# Nanobody mutations at the surface of an SMc04008-like domain

The target, an SMc04008-like domain-containing protein: MVEYSDAAAAAAFRRLVHHLQQRTDAQNVDLMGLAGFCRNCLGDWLSEASEGALTRDQGREAVYGMPYTEWKAAHQSAATPEQLARMEESLRRNRELGL

The starting nanobody: EVQLVESGGGLVQPGGSLRLSCAASGFVFFKYNIIGWVRRAPGKGEELVARFSLDTGSTYYADSVKGRFTISADISKNTAYLQMNSLRVEDTAVYYCARELEDFVGPEGLQIWGQGTLVTVSS

Predicted starting complex, target first:
Amino acid sequence: MVEYSDAAAAAAFRRLVHHLQQRTDAQNVDLMGLAGFCRNCLGDWLSEASEGALTRDQGREAVYGMPYTEWKAAHQSAATPEQLARMEESLRRNRELGL
Amino acid sequence: EVQLVESGGGLVQPGGSLRLSCAASGFVFFKYNIIGWVRRAPGKGEELVARFSLDTGSTYYADSVKGRFTISADISKNTAYLQMNSLRVEDTAVYYCARELEDFVGPEGLQIWGQGTLVTVSS
Repeated sequence: MVEYSDAAAAAAFRRLVHHLQQRTDAQNVDLMGLAGFCRNCLGDWLSEASEGALTRDQGREAVYGMPYTEWKAAHQSAATPEQLARMEESLRRNRELGL
Repeated sequence: EVQLVESGGGLVQPGGSLRLSCAASGFVFFKYNIIGWVRRAPGKGEELVARFSLDTGSTYYADSVKGRFTISADISKNTAYLQMNSLRVEDTAVYYCARELEDFVGPEGLQIWGQGTLVTVSS
């Protein structure tokens, strides 16, 4: 197994977060359909890893670069039936894998 | 086929209890789901009875059922529940389960609905 430092992991995570902040065309439902997680998932994972230092809302804000309610109003569109179907199948795969 | 299936309805005397179940089929509940129970009494419109956020655990209950009804869910069994205690004649209705993705992917409100289960409270 290849090892890497916590510092490298943190820097890579910050790069990922910046990337997602720029790609406002990538809807959370599309990310869910493709890989079974989205920006809210990353925010929640950050909050959980912070062991109480960040609330759920603060973890999400760190990932979006703004409060999620503002991002939703500015960039989130209504999901289509096809997007929802892909998301639901992806979530079944998550369940099968224990994720 | 994505669907919700309610069960557990029936005839019960006033003061009795029933437990309704709502099973997801063709999809799975996950932490960003909100589960709701809505009822429609004869000659009445729809009343939101209870909501439960799987993410936060927060609950909402209509004033007409507070203290008597409890909503819950078991994600591992893909099932939500409505425990109805101290039933009254006015609780007679068809009860529907619904799933919502309110803050995450789509329009507000409850988006997937079951076919309903009849609860009759009568002497």

The site is mostly helical. A nonpolar patch formed by target Met32, Leu84, Met87 and Leu91 receives side chains from the nanobody's CDR1 and CDR3 loops. CDR2 faces the mixed charges of target Asp44, Arg56 and Arg60, while target Arg92 and Arg95 hydrogen-bond to the nanobody's backbone.

Every structure and outcome here reflects a computed picture of the interface, not a measurement. Numbering is sequential along each chain, and residues belong to the nanobody unless marked as the target's. Each mutant is built on and compared with the baseline, the best design so far.

## Tyr32Trp, Asp103Tyr, Gly106Phe

This mutant has tryptophan in place of Tyr32, tyrosine in place of Asp103 and phenylalanine in place of Gly106. Tyr32 hydrogen-bonds to target Cys41 and Asp44, the Asp103 backbone bonds to target Tyr68, and Gly106 grazes target Gln76 and Ala78. Predicted binding is worse. No reliable pose emerges, though three enlarged side chains may crowd the interface.

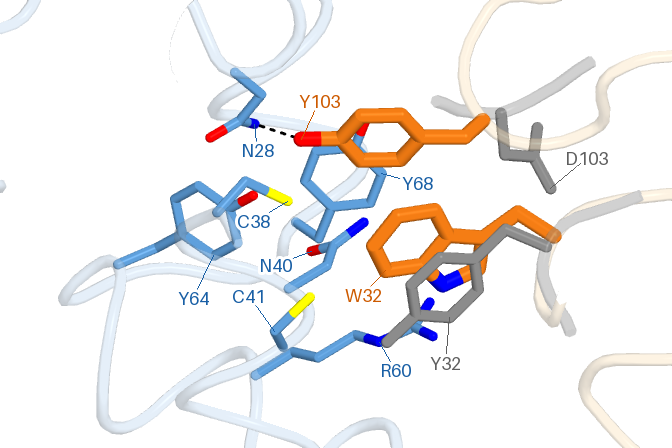
Asp103Tyr and Tyr32Trp near target Asn40, Cys41 and Tyr68, with old side chains gray, new ones orange and target residues blue. Throughout, dashed lines are the polar contacts of just the one model drawn; the discussion ignores those that don't recur across predictions.

## Asp55Arg

Arginine goes in place of Asp55, a CDR2 residue that salt-bridges target Arg56 and Arg60 but lies near the like-charged target Asp44. The mutant is predicted to bind worse. Its placement is uncertain; in this background, losing the bridges may outweigh any new attraction.

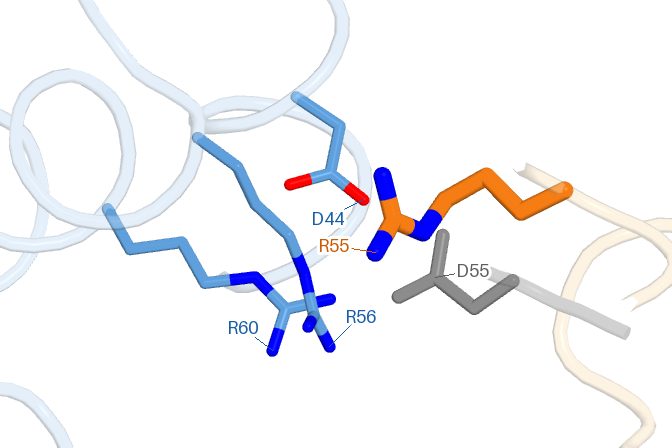
Asp55Arg beside target Asp44, Arg56 and Arg60.

## Leu101Val, Asp103Met, Phe104Gly

CDR3 takes valine in place of Leu101, methionine in place of Asp103 and glycine in place of Phe104. Leu101 skims the nonpolar patch, Asp103 bonds to target Tyr68, and Phe104 rests against target Met32, Cys38 and Met87. Modelled binding worsens, with no settled pose. Losing the phenyl ring is one plausible cause.

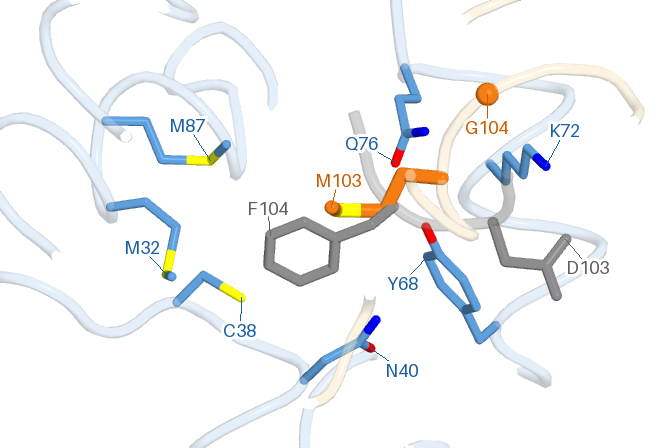
Asp103Met and Phe104Gly overlaid on the baseline pose, near target Met32, Tyr68 and Met87.

## Val28His, Lys31His, Asp55Gln

Histidines stand in place of Val28 and Lys31, and glutamine in place of Asp55. Val28 lies against target Leu91, Arg92 and Arg95, Lys31 pairs with target Asp44 and Glu48, and Asp55 with target Arg56 and Arg60. The prediction is for worse binding. Without a dependable structure, altered packing and lost charges cannot be told apart.

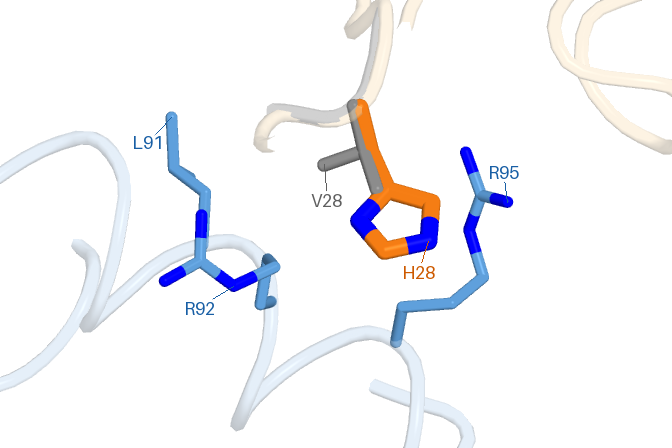
Val28His superimposed on the baseline pose, with target Leu91, Arg92 and Arg95.

## Tyr32Leu, Asp55Asn

Leucine in place of Tyr32 and asparagine in place of Asp55 alter two neighbors of target Asp44, one hydrogen-bonded to it and one sharing its charge. Computed binding is far worse. The complex is poorly defined, leaving the size of the drop unexplained.

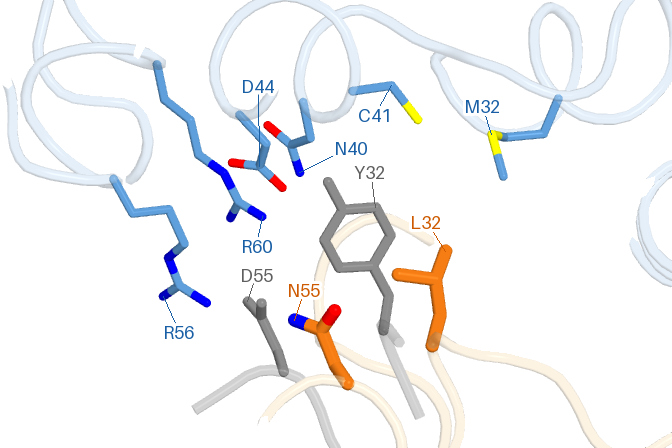
Tyr32Leu and Asp55Asn near target Cys41, Asp44, Arg56 and Arg60.

## Gly26Ala, Tyr32Ile, Phe104Leu

Here alanine is in place of Gly26, isoleucine in place of Tyr32 and leucine in place of Phe104. The Gly26 backbone bonds to target Arg92, while the two rings touch target Cys41 and the nonpolar patch, respectively. This mutant is expected to bind far worse. No clear pose results, though reduced packing at position 104 may contribute.

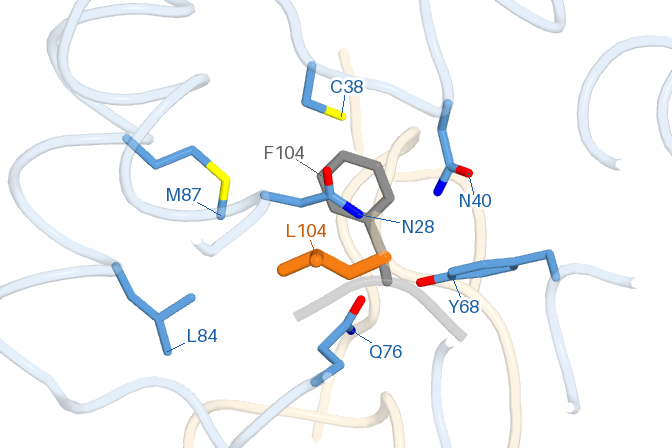
Phe104Leu with target Asn28, Cys38, Leu84 and Met87.

## Asp55Tyr, Gly106Tyr

Tyrosines come in place of Asp55, the partner of target Arg56 and Arg60, and Gly106, which brushes target Gln76 and Ala78. Binding is predicted to be worse. The geometry is unresolved, but a neutral residue at position 55 cannot form salt bridges, which may matter.

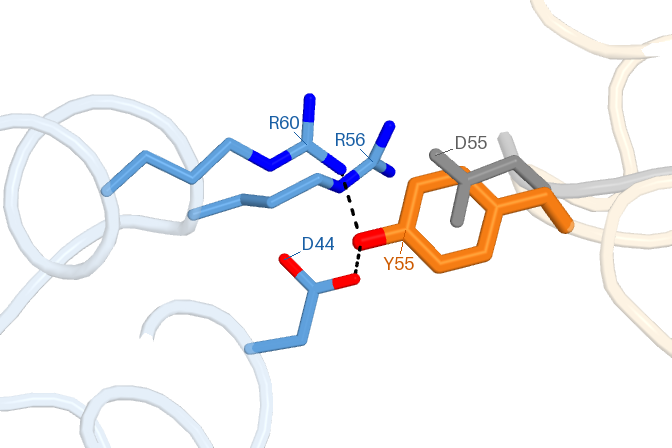
Asp55Tyr beside target Asp44, Arg56 and Arg60.

## Val28Asp, Asp103Leu

The mutations are aspartate in place of Val28, which touches target Leu91, Arg92 and Arg95, and leucine in place of Asp103, backbone-bonded to target Tyr68. Far worse binding is predicted, with no trustworthy pose. Placing a charge against the target's leucine could be part of the cost.

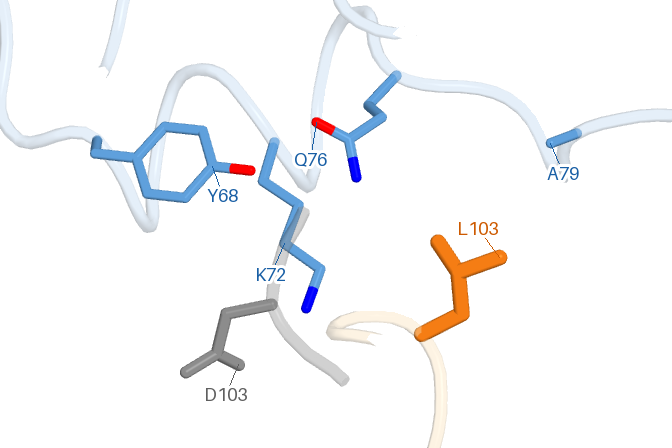
Asp103Leu overlaid on the baseline pose, near target Tyr68, Lys72 and Gln76.

## Gly106Pro, Glu108Pro, Gln111Asp

CDR3 receives prolines in place of Gly106 and Glu108, and aspartate in place of Gln111. Only Gly106 reaches the target, lightly, at Gln76 and Ala78. Predicted binding worsens. The pose is uncertain, and the prolines may restrict the loop unfavorably.

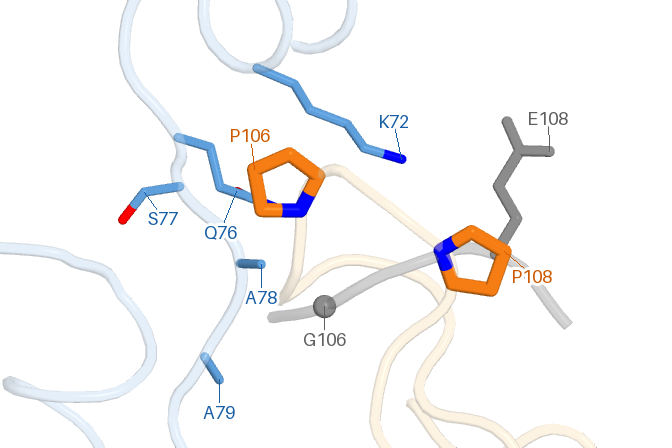
Gly106Pro and Glu108Pro laid onto the baseline pose, near target Gln76, Ser77 and Ala78.

## Gly106Val

Valine in place of Gly106 adds a small branched side chain where the loop just meets target Gln76 and Ala78. The mutant is predicted to bind better and replaces the starting design as baseline. Val106 settles against target Leu84, probably extending the nonpolar contact. Elsewhere, Asn78 bonds to target Arg95, Asp103 pairs with target Arg56, and Phe104 exchanges target Cys38 for Val29.

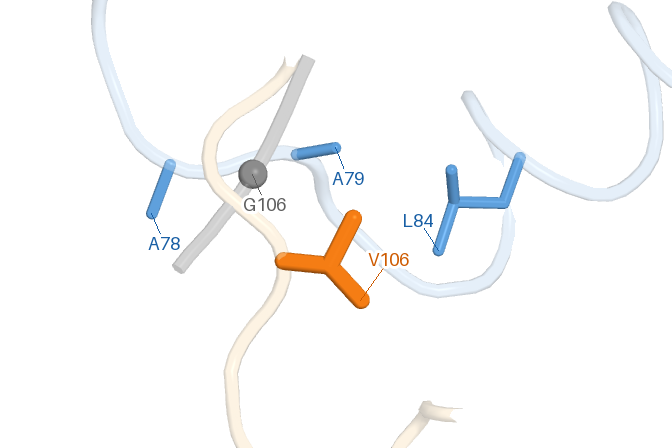
Gly106Val with target Ala78, Ala79 and Leu84.

## Phe30Tyr

Tyrosine in place of Phe30 adds a hydroxyl to a CDR1 ring lying against target Met32 and Leu91. Modelled binding is worse. The ring trades target Met32 for Met87, Phe104 also loses target Met32, and Val106 leaves target Leu84. The polar group seems to unsettle the nonpolar cluster.

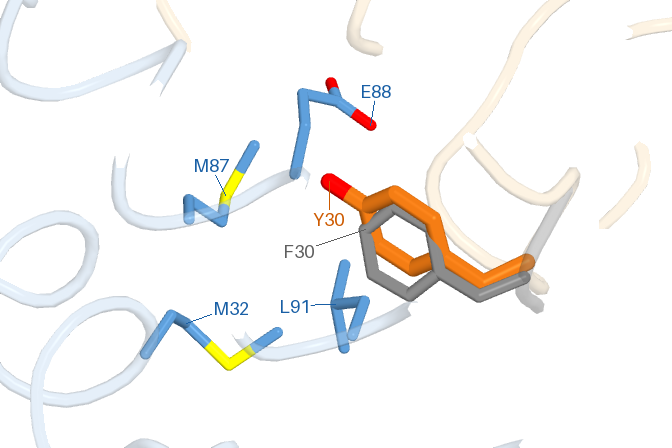
Phe30Tyr among target Met32, Met87, Glu88 and Leu91.

## Phe104Leu

Leucine goes in place of Phe104, which now spans target Asn28, Val29, Met32 and Met87. Worse binding is expected. Of those partners, leucine keeps only Met87, suggesting that this surface needs the breadth of a ring.

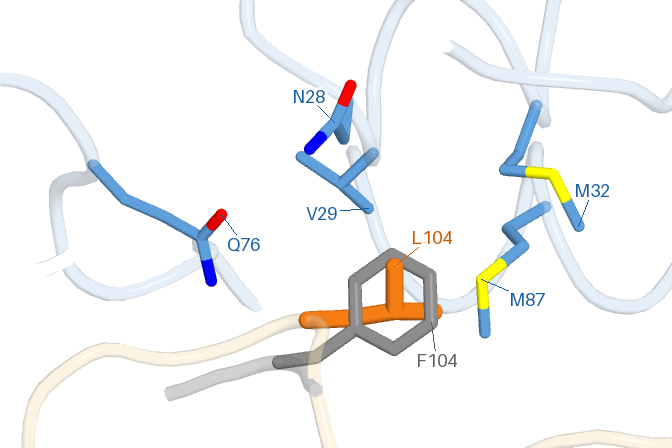
Phe104Leu with target Asn28, Val29, Met32 and Met87.

## Glu108Pro

Proline stands in place of Glu108, which has no lasting target contact. The mutant is computed to bind worse. Proline makes no steady contact either, but Pro107 loses target Ala78 and Asp103 switches from target Arg56 to Asn40, hinting at an indirect effect through loop shape.

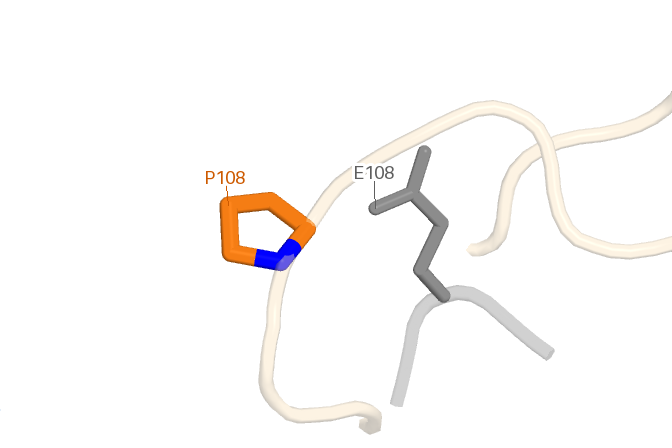
Glu108Pro, with the earlier nanobody laid onto the new pose and no target residue close enough to draw.

## Asp55Glu, Gly109Glu

Glutamates go in place of Asp55, currently bridged to target Arg56 alone, and Gly109, which lacks a steady partner. Predicted binding is better, and both mutations join the baseline. Glu55 lies along target Arg56 and bridges both it and Arg60, although target Asp44 remains close. Longer reach may explain the gain, but Glu109, still without a partner, could contribute indirectly.

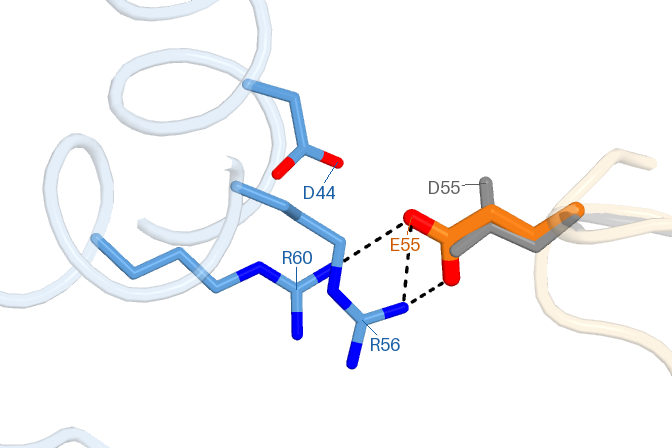
Asp55Glu beside target Asp44, Arg56 and Arg60.

## Tyr32Gly, Glu55Arg, Glu108Pro

This mutant carries glycine in place of Tyr32, arginine in place of Glu55 and proline in place of Glu108. Tyr32 engages target Asn40, Cys41 and Asp44, Glu55 bridges target Arg56 and Arg60, and Glu108 has no stable contact. The combination is predicted to bind better and becomes the baseline.

Arg55 pairs with target Asp44, which Lys31 releases, and rests against target Arg56 despite the like charges there and at Arg60. Glu102 gains a bridge to target Arg56, while Gly32 and Pro108 make no steady contact. Arginine and proline each worsened predicted binding alone in earlier backgrounds, so context appears decisive. Removing the tyrosine may give Arg55 access to target Asp44.

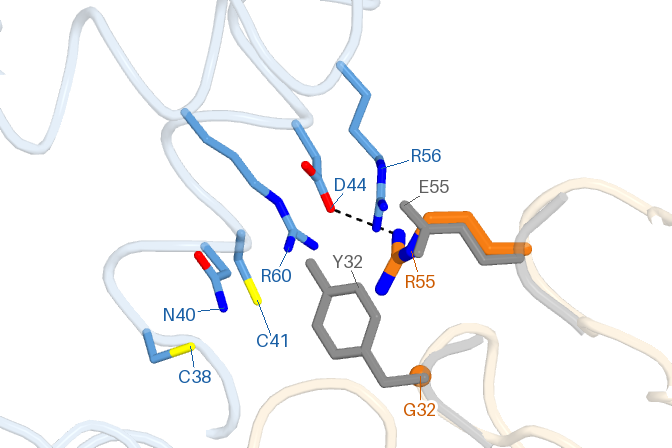
Glu55Arg and Tyr32Gly near target Cys41, Asp44, Arg56 and Arg60.

## Asn33Ser, Glu100Tyr, Glu109Gly

Serine is in place of Asn33, tyrosine in place of Glu100 and glycine in place of Glu109. None of the old residues consistently touches the target. Predicted binding is about the same, and the baseline stands. The new residues also lack steady contacts, which may explain the tolerance despite some contacts lost elsewhere.

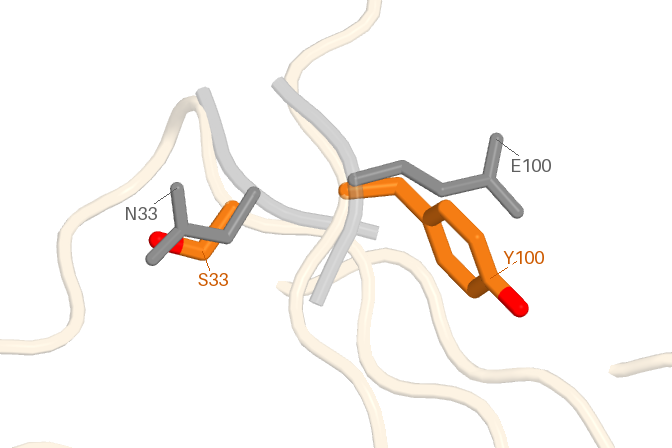
Asn33Ser and Glu100Tyr, with no target residue near enough to draw.

## Arg55Asp, Gln111Asp

Aspartates go in place of Arg55, the partner of target Asp44, and Gln111, which has no regular contact. The mutant is predicted to bind far worse and finds no convincing pose. Turning attraction to target Asp44 into repulsion is a likely cause, though Asp111 may share responsibility.

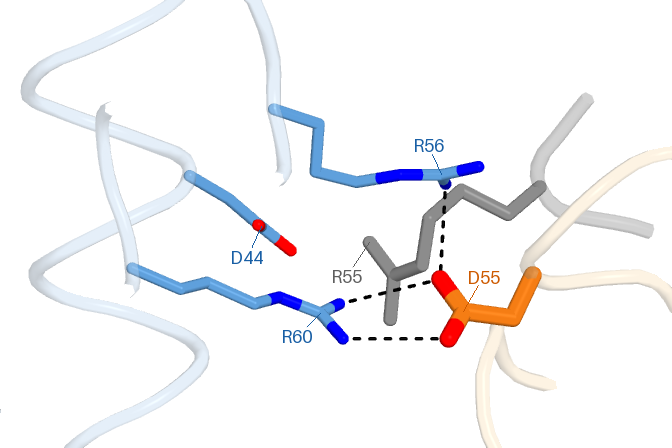
Arg55Asp beside target Asp44, Arg56 and Arg60.

## The resulting design and the target's preferences

The best design overall: EVQLVESGGGLVQPGGSLRLSCAASGFVFFKGNIIGWVRRAPGKGEELVARFSLRTGSTYYADSVKGRFTISADISKNTAYLQMNSLRVEDTAVYYCARELEDFVVPPELQIWGQGTLVTVSS

It carries Gly32, Arg55, Val106, Pro108 and Glu109 and is predicted to bind far better than the start, with moderate confidence in the modelled interface.

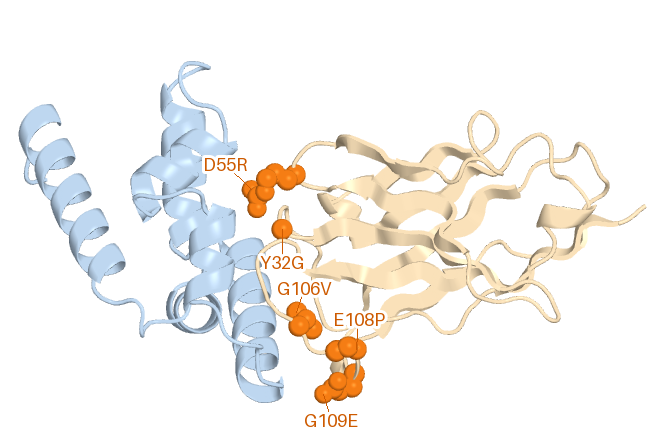
The final complex, with the target pale blue, the nanobody pale orange and side chains that differ from the start as orange spheres.

The predictions favor nonpolar side chains over the target's helices: Val28 and Phe30 against target Leu91, and Phe104 across target Val29, Met32 and Met87. Valine is preferred to glycine at position 106, although its contact with target Leu84 does not persist in the final model. Polar anchors surround this core. The CDR1 backbone bonds to target Arg92 and Arg95, Arg99 pairs with target Glu88, and Glu102 and Asp103 pair with target Arg56 and Arg60.

Position 55 appears to need a long charged side chain suited to its neighbors: glutamate alongside Tyr32, or arginine alongside Gly32 and Pro108. The predictions disfavor a hydroxyl on Phe30 and a smaller side chain at position 104. On the weaker evidence of combined mutations, they also argue against a polar residue at 28, a neutral one at 55 and the loss of Asp103.